# Reading an interface one mutation at a time: a minibinder against a BRCT domain

The target is a BRCT domain-containing protein from Spirochaetia. BRCT domains are best known for recognizing partner proteins, often phosphorylated ones, in DNA damage responses.

Target sequence: MESGEEYEPLFAGEVWSVTGSFETFNPRSLALKEIEKRGGRTTGTISGKTTHLLAGRGAGSKLQQAQSLGVIIVDEEQFLKLLEGE

The binder is a helical minibinder of 91 residues.

Starting design: SRDFIMRWVKEIKGYIAEVKASLKKLSPKIKKAIKELEKLLKKVEKLVNDGKIEDADWMLNKAWNVQDKLANLAFKALLREKAEEAAEQNN

A model of the two together, with the target as the first chain:
């Protein structure tokens, strides 16, 4: 863990799931690491604990599940803008 | 990192258990996806143990693609089971 550096706890208290394919975050682990560096928790499922879904191409039923539970849907472009806002 | 990869292996194993627990019946397609996912997880573990962390990272990403496929199948199966339960309760 790098302290006092460029990583504000932007995602503190948030639980993110990631699904689908990405241009920048390929492999998908790159996005997961960025979320965790900024205080977010990551999960492989959509549940009542999930706050955000980072959805790439081909998201399928995870996108539908997230929408039905009121999970905030973020695409790759929006995610990049969030990271830039640091 | 090694810790990141192994944490996700554990999470995916937990997901498999959750799928098995949530459905009354596992279709052949679901059983096949589970076996494929389990096989990929074993490969990830071996690669980590061999110190091949970048290869393990790529293998884990393959596992996530299979997990997405399994999730789609499991969701559709759950909806079918709920519809069947509702039909049995009506008249």
């Amino acid at each position: 863990m790098e302290s006092g550096e460029e990583y504000e706890p932007l995602f503190a208290g948030e639980v993110w799931s990631v699904t689908g394919s990405f241009e920048t975050f390929n492999p998908r682990s790159l996005a997961l690491k960025e979320i965790e560096k900024r205080g977010g928790r990551t999960t492989g499922t959509i549940s009542g604990k999930t706050t955000h879904l980072l959805a790439g191409r081909g998201a399928g039923s995870k996108l539908q599940q997230a929408q039905s539970l009121g999970v905030i849907i973020v695409d790759e472009e929006q995610f990049l803008k969030l990271l830039e806002g640091e | 990192s090694r810790d990141f990869i192994m944490r996700w292996v554990k999470e995916i194993k937990g997901y498999i258990a959750e799928v098995k627990a949530s459905l009354k019946k596992l279709s052949p397609k679901i059983k096949k996806a589970i076996k494929e996912l389990e096989k990929l997880l074993k490969k990830v573990e071996k690669l980590v143990n061999d110190g091949k962390i970048e290869d393990a990272d790529w293998m884990l990403n393959k596992a996530w693609n299979v997990q997405d496929k399994l999730a789609n199948l499991a969701f559709k199966a759950l909806l079918r089971e709920k519809a069947e339960e509702a039909a049995e309760q009506n008249n």

Every structure and every binding effect described here is computed, not measured in a laboratory. How the starting design sits on the target is an open question: the model offers no pose reliable enough to read, so its contacts cannot be listed. It serves as the first current lead, and each variant below is built from the lead of its moment and compared with it.

## 1. I5Y and A71N

The first variant carries two mutations, one in helix 1 (Ile5) and one in helix 3 (Ala71). With no trustworthy pose, neither old residue can be assigned a contact.

The variant is predicted to bind far better and becomes the current lead. A readable pose now appears: Tyr5 hydrogen-bonds to the target's Lys33, and Asn71 to its Ser61 and Gln65. Probably the new polar groups suit these polar target residues better than Ile and Ala did, though the pair cannot be separated.

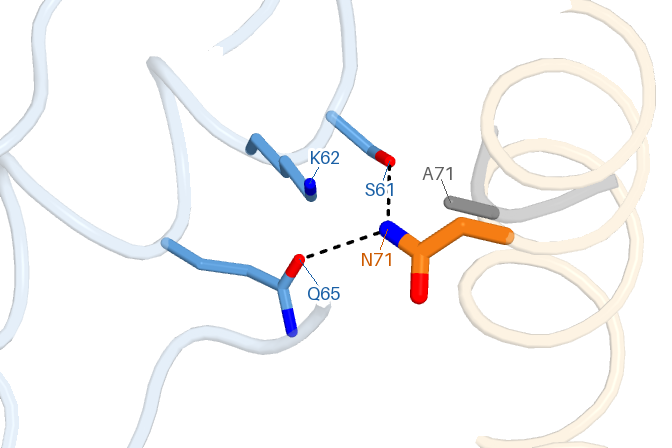
Close-up of A71N beside the target's Ser61, Lys62 and Gln65, with the old side chain in gray, the new one in orange and target residues in blue. The close-ups each come from a single predicted structure, whose polar contacts are dashed; the discussion ignores those that don't recur across predictions.

## 2. W8D and N72H

Trp8, in helix 1, packs against the target's Leu32, Thr42, Thr43 and Gly44. Asn72, in helix 3, hydrogen-bonds to Ser61, both side chain and backbone. Both are mutated here.

Predicted binding is greatly reduced, and the lead stays. Asp8 retains only a faint touch on Leu32, while His72 still bonds to the Ser61 side chain. Tyr5 also loses Lys33. A small, charged Asp likely cannot replace the broad nonpolar surface of Trp, but His72 may contribute to the loss.

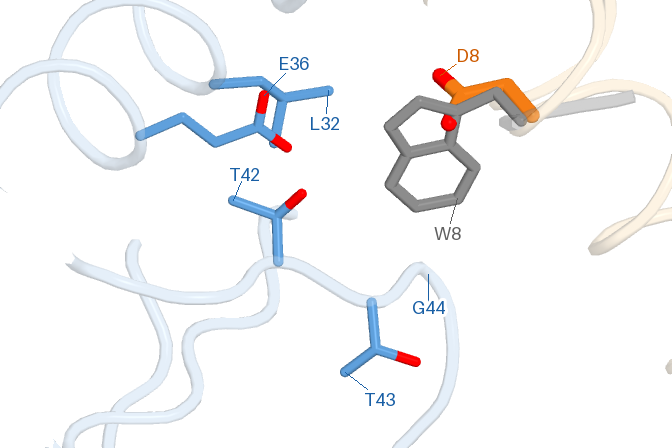
Close-up of W8D with the target's Leu32, Glu36, Thr42, Thr43 and Gly44.

## 3. F4S and N71G

Phe4, in helix 1, packs on the target's Leu32, Lys33 and Glu36. Asn71 makes the hydrogen bonds to Ser61 and Gln65 seen earlier. The mutations shrink both residues.

By the score this variant is far inferior, so the lead is unchanged. Ser4 hydrogen-bonds to Glu36, Gly71 only grazes Ser61, and Trp8 lets go of Thr42, Thr43 and Gly44. The likely reason is lost side chain: Ser has little nonpolar surface, and Gly has no side chain to bond with.

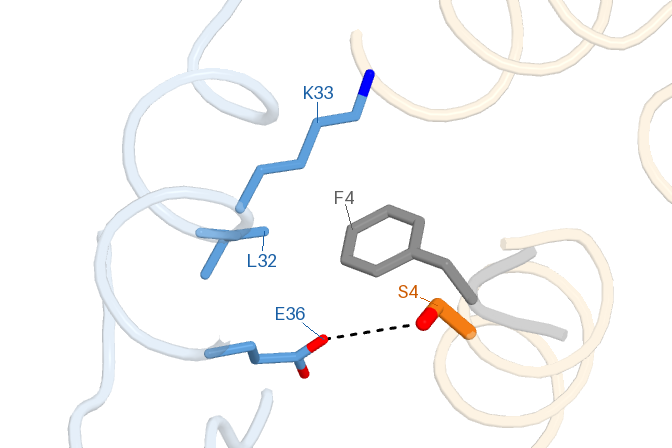
Close-up of F4S with the target's Leu32, Lys33 and Glu36.

## 4. D68S

This single mutation is in helix 3. Asp68 hydrogen-bonds to the target's Thr19 and forms salt bridges with Arg28 and Lys62.

The variant is predicted to bind far worse, and the lead holds. The model no longer settles on a dependable pose, so Ser68 has no contacts to report. Since Ser is uncharged, it cannot form salt bridges with Arg28 and Lys62, which plausibly explains the drop.

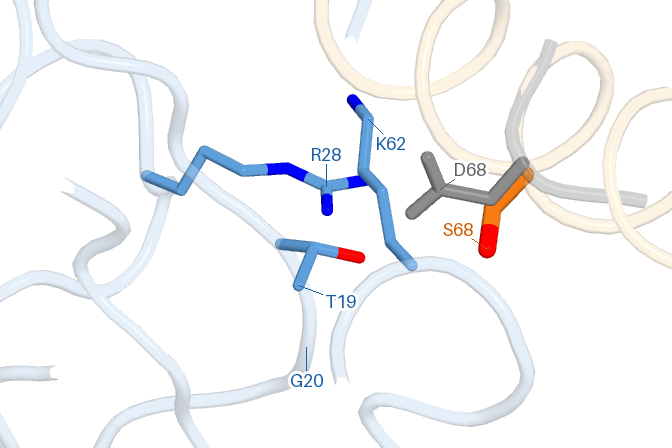
Close-up of D68S with the target's Thr19, Gly20, Arg28 and Lys62.

## 5. W8L and N61L

Here two residues become Leu. Trp8 packs on Leu32, Thr42, Thr43 and Gly44. Asn61, in helix 3, packs on the target's Pro27 and hydrogen-bonds to Ser29 and to the backbone of Arg28 and Ser29.

Predicted binding is much reduced; the lead remains. No reliable pose survives from which to read new contacts. Leu cannot make the side-chain hydrogen bonds of Asn61, which may be part of the cause, but the variant does not show which mutation matters more.

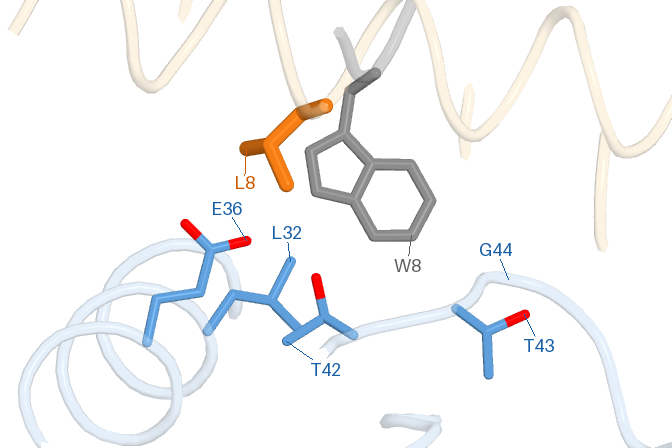
Close-up of W8L with the target's Leu32, Glu36, Thr42, Thr43 and Gly44.

## 6. W8Q and W64E

Trp8 has the contacts just described. Trp64, in helix 3, packs on the target's Arg28, Ser29 and Leu32. Both aromatic residues give way to polar ones.

The result is far inferior by the score, and the lead is kept. Again the pose cannot be trusted. Losing two aromatic surfaces at once is a reasonable suspect, with a charged Glu poorly suited to nonpolar Leu32, but the two effects are entangled.

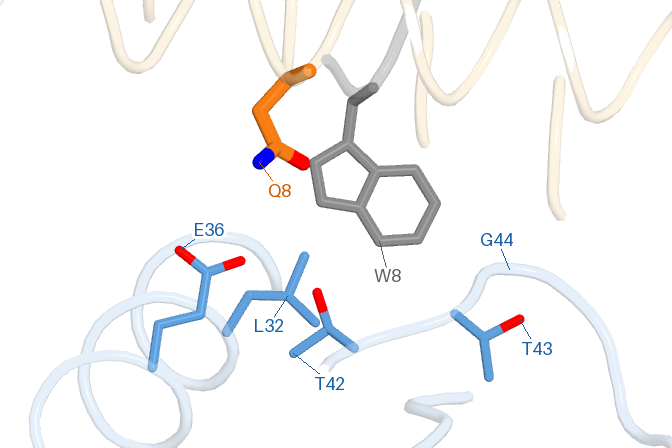
Close-up of W8Q with the target's Leu32, Glu36, Thr42, Thr43 and Gly44.

## 7. N72D

Asn72 is mutated alone. It hydrogen-bonds to the side chain and backbone of the target's Ser61.

Predicted binding is essentially unchanged, and the lead stays in place. Asp72 makes the same hydrogen bonds to Ser61. Asp and Asn are nearly the same size and both polar, which fits the flat result.

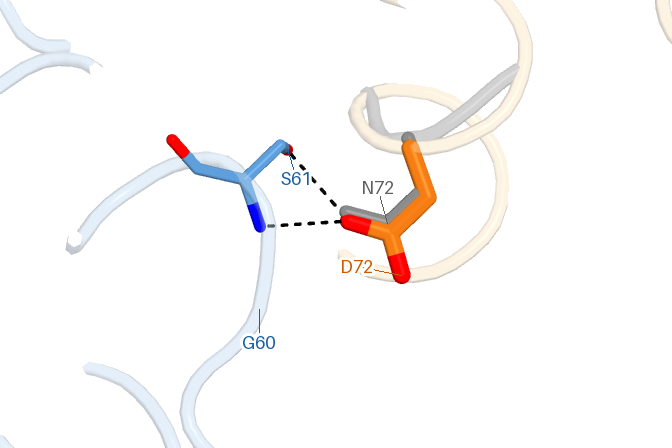
Close-up of N72D with the target's Gly60 and Ser61.

## 8. R7S and N72E

Arg7, in helix 1, forms a salt bridge with the target's Glu36. Asn72 again holds Ser61.

This variant is predicted to bind far worse, so the lead does not move. Ser7 finds no lasting partner. Glu72 keeps its bond to the Ser61 backbone but not to the side chain, and Asn71 loses Gln65. Uncharged Ser cannot pair with Glu36, a likely part of the loss, though the longer Glu72 may share the blame.

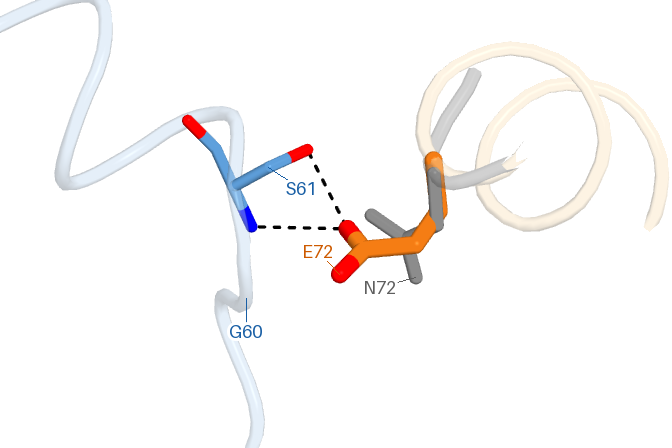
Close-up of N72E with the target's Gly60 and Ser61.

## 9. N61L and D68H

Asn61 packs on Pro27 and hydrogen-bonds around Arg28 and Ser29. Asp68 bonds to Thr19 and pairs with Arg28 and Lys62. Both helix 3 residues are mutated.

Predicted binding falls sharply, and the lead carries on. There is no dependable pose. His lacks the negative charge that Asp68 offers to Arg28 and Lys62, and Leu lacks Asn61's polar group, so either or both may be responsible.

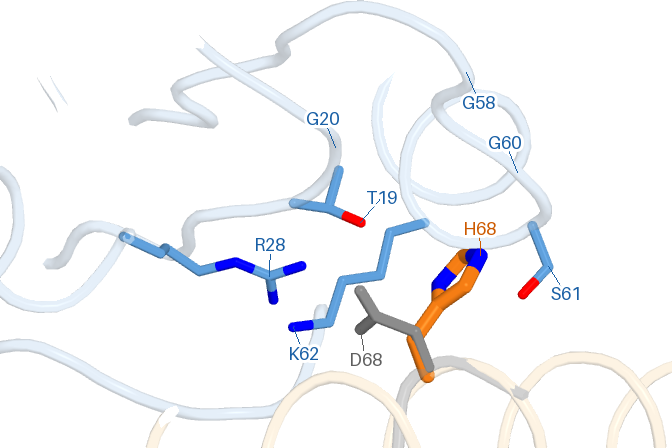
Close-up of D68H, the variant laid onto the earlier design's pose, with the target's Thr19, Gly20, Arg28, Gly58, Gly60, Ser61 and Lys62.

## 10. F4D and N65Q

Phe4 packs on Leu32, Lys33 and Glu36. Asn65, in helix 3, hydrogen-bonds to the target's Arg28.

The variant is far inferior by the score, leaving the lead as it was. Asp4 sits near Glu36, Gln65 has no stable contact, and Trp8 moves from Thr42, Thr43 and Gly44 toward Lys33 and Glu36. Two negative charges close together should repel, a probable contributor alongside the lost Phe surface.

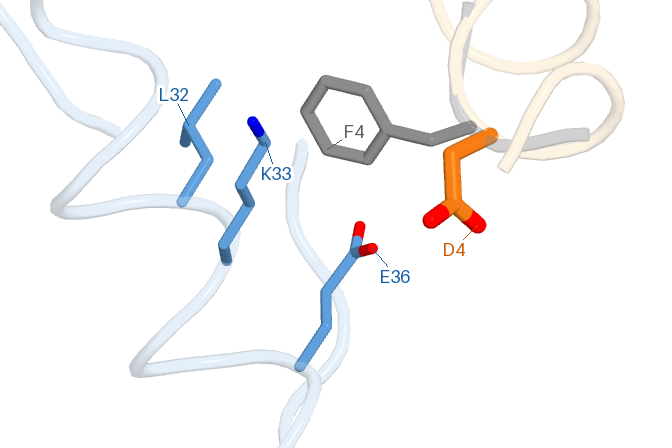
Close-up of F4D with the target's Leu32, Lys33 and Glu36.

## 11. Y15R

Tyr15, in helix 1, packs on the target's Thr45. It is the only residue mutated.

Predicted binding is far worse, and the lead is retained. Arg15 merely brushes Thr45, and in helix 3 Asp68 loses Lys62 while Asn71 loses its bonds to Ser61 and Gln65. Arg has no aromatic ring to pack with, but the contacts do not explain why the distant losses follow.

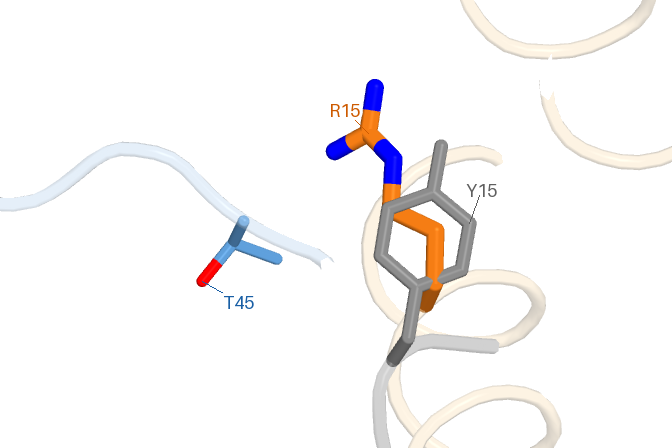
Close-up of Y15R with the target's Thr45.

## 12. N61E and W64Y

Asn61 packs on Pro27 and hydrogen-bonds to Ser29 and to the backbone of Arg28 and Ser29. Trp64 packs on Arg28, Ser29 and Leu32.

This variant is predicted to bind better and becomes the current lead. Glu61 still packs on Pro27 and bonds to the Arg28 backbone, and adds a salt bridge with Arg28. Tyr64 packs on the same three residues as Trp64. Opposite charges at Glu61 and Arg28 offer a likely reason, but the share of each mutation is unknown.

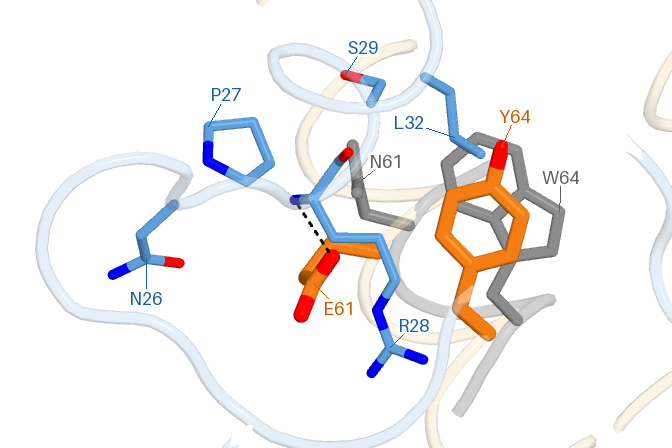
Close-up of N61E and W64Y with the target's Asn26, Pro27, Arg28, Ser29 and Leu32.

## 13. Y64W and N71Q

Tyr64 packs on Arg28, Ser29 and Leu32. Asn71 hydrogen-bonds to Ser61 and Gln65 through its side chain, and to Ser61 through its backbone too.

Predicted binding is reduced, and the lead stands. Trp64 packs on the same residues as Tyr64, but Gln71 now packs on Thr45 and Ile46 and bonds to the Ile46 backbone. The extra length of Gln probably misplaces its polar group for Ser61 and Gln65, though Trp64 is not cleared.

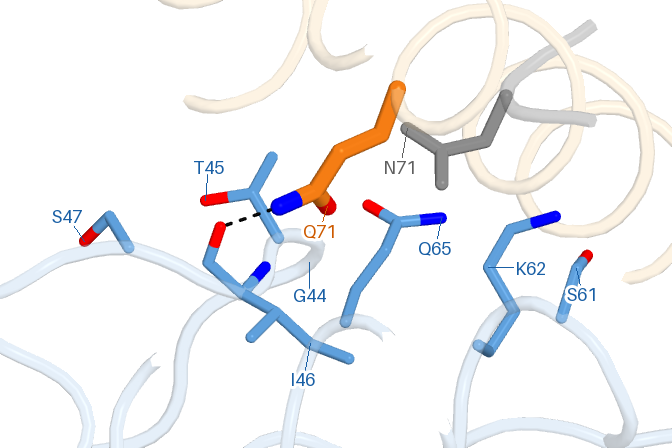
Close-up of N71Q with the target's Gly44, Thr45, Ile46, Ser47, Ser61, Lys62 and Gln65.

## 14. E18V and Y64F

Glu18, in helix 1, only just reaches Thr45. Tyr64 packs on Arg28, Ser29 and Leu32.

Predicted binding is about the same, so the lead is not replaced. Val18 has no steady contact. Phe64 still packs on Arg28 and Leu32 but not Ser29, and Trp8 loses a hydrogen bond to Thr42. Phe keeps an aromatic ring at position 64, which may be why little changes.

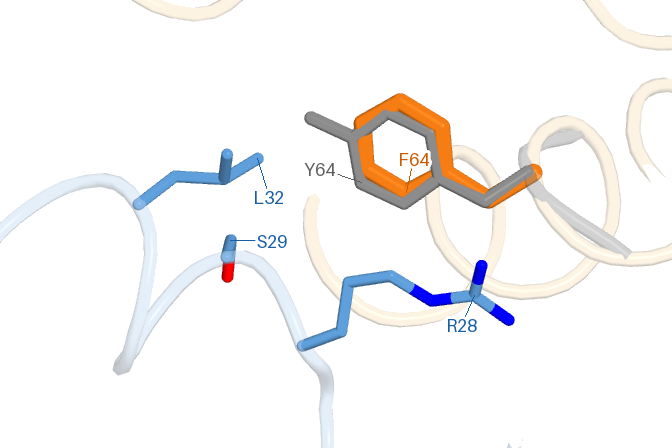
Close-up of Y64F with the target's Arg28, Ser29 and Leu32.

## 15. F4A and D68N

Phe4 now packs on Ser29 as well as Leu32, Lys33 and Glu36. Asp68 packs on and hydrogen-bonds to Thr19, bonds to the Gly20 backbone and pairs with Arg28.

The variant is predicted to bind far worse, and the lead persists. Ala4 hardly meets Glu36, Asn68 has only weak touches, and Trp8 again leaves Thr42, Thr43 and Gly44 for Glu36. Ala is too small to replace Phe, and Asn has no charge for Arg28; both losses are plausible causes.

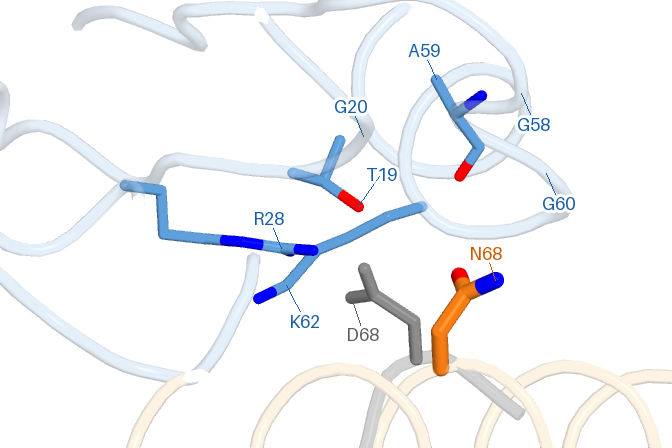
Close-up of D68N with the target's Thr19, Gly20, Arg28, Gly58, Ala59, Gly60 and Lys62.

## 16. W8Q

Trp8 is mutated alone, in a lead that carries Glu61 and Tyr64. It packs on Leu32, Thr42, Thr43 and Gly44 and hydrogen-bonds to Thr42.

The variant is superior by the score and becomes the current lead. Gln8 gives up the packing but keeps the bond to Thr42. An uncharged polar side chain probably suits this Thr well. The earlier failure of W8Q alongside W64E therefore does not condemn Gln here.

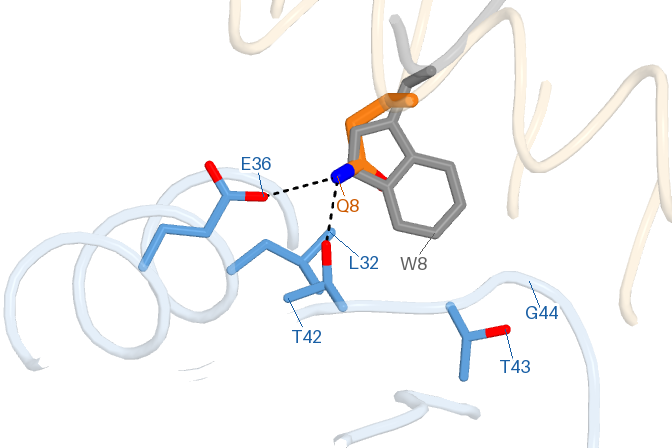
Close-up of W8Q with the target's Leu32, Glu36, Thr42, Thr43 and Gly44.

## The best design

The last variant is the overall best, and it is predicted to bind far better than the starting design. It carries I5Y, W8Q, N61E, W64Y and A71N.

Final design: SRDFYMRQVKEIKGYIAEVKASLKKLSPKIKKAIKELEKLLKKVEKLVNDGKIEDADWMLEKAYNVQDKLNNLAFKALLREKAEEAAEQNN

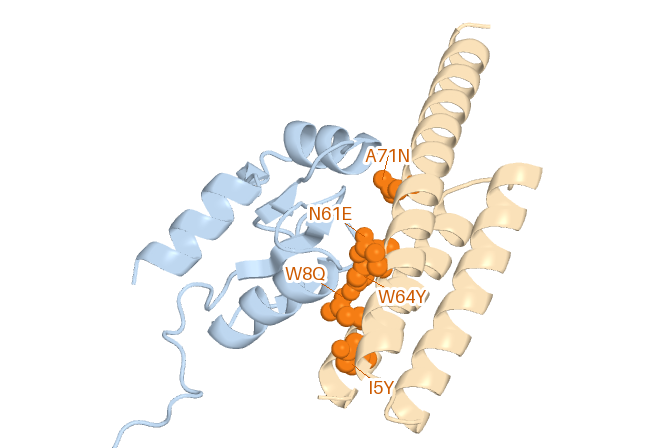
The whole final complex, with the target in pale blue, the binder in pale orange and the side chains that differ from the start as orange spheres.

## What this target wants from a binder

The predictions favor two binder helices with distinct jobs. In helix 1, position 4 calls for a large aromatic: Phe4 packs on the target's Ser29, Leu32, Lys33 and Glu36, and Ser, Asp and Ala all fare far worse, though always with a second mutation. Tyr15 should stay aromatic against Thr45, as the single change to Arg shows. Arg7 suits Glu36, with less certainty. At position 8, Gln beside Thr42 is favored in the final setting, while Asp and Leu fail in company.

In helix 3, Asp68 is the clearest requirement. It meets Thr19, Gly20 and Arg28, and losing its charge is costly, even as a single change to Ser. Position 61 favors a polar or acidic residue near Arg28, not Leu. Position 64 favors an aromatic over Arg28 and Leu32; Tyr and Phe look similar, and Glu does poorly in its one paired test. Asn71 fits Ser61 and Gln65, where Gly and the longer Gln look weaker, again in pairs. At position 72, Asn and Asp serve Ser61 equally well.

What to avoid, then, is removing the negative charge facing Arg28, adding one beside Glu36, or trimming the aromatics at positions 4 and 15. Where mutations came in pairs, test them singly before treating these preferences as rules.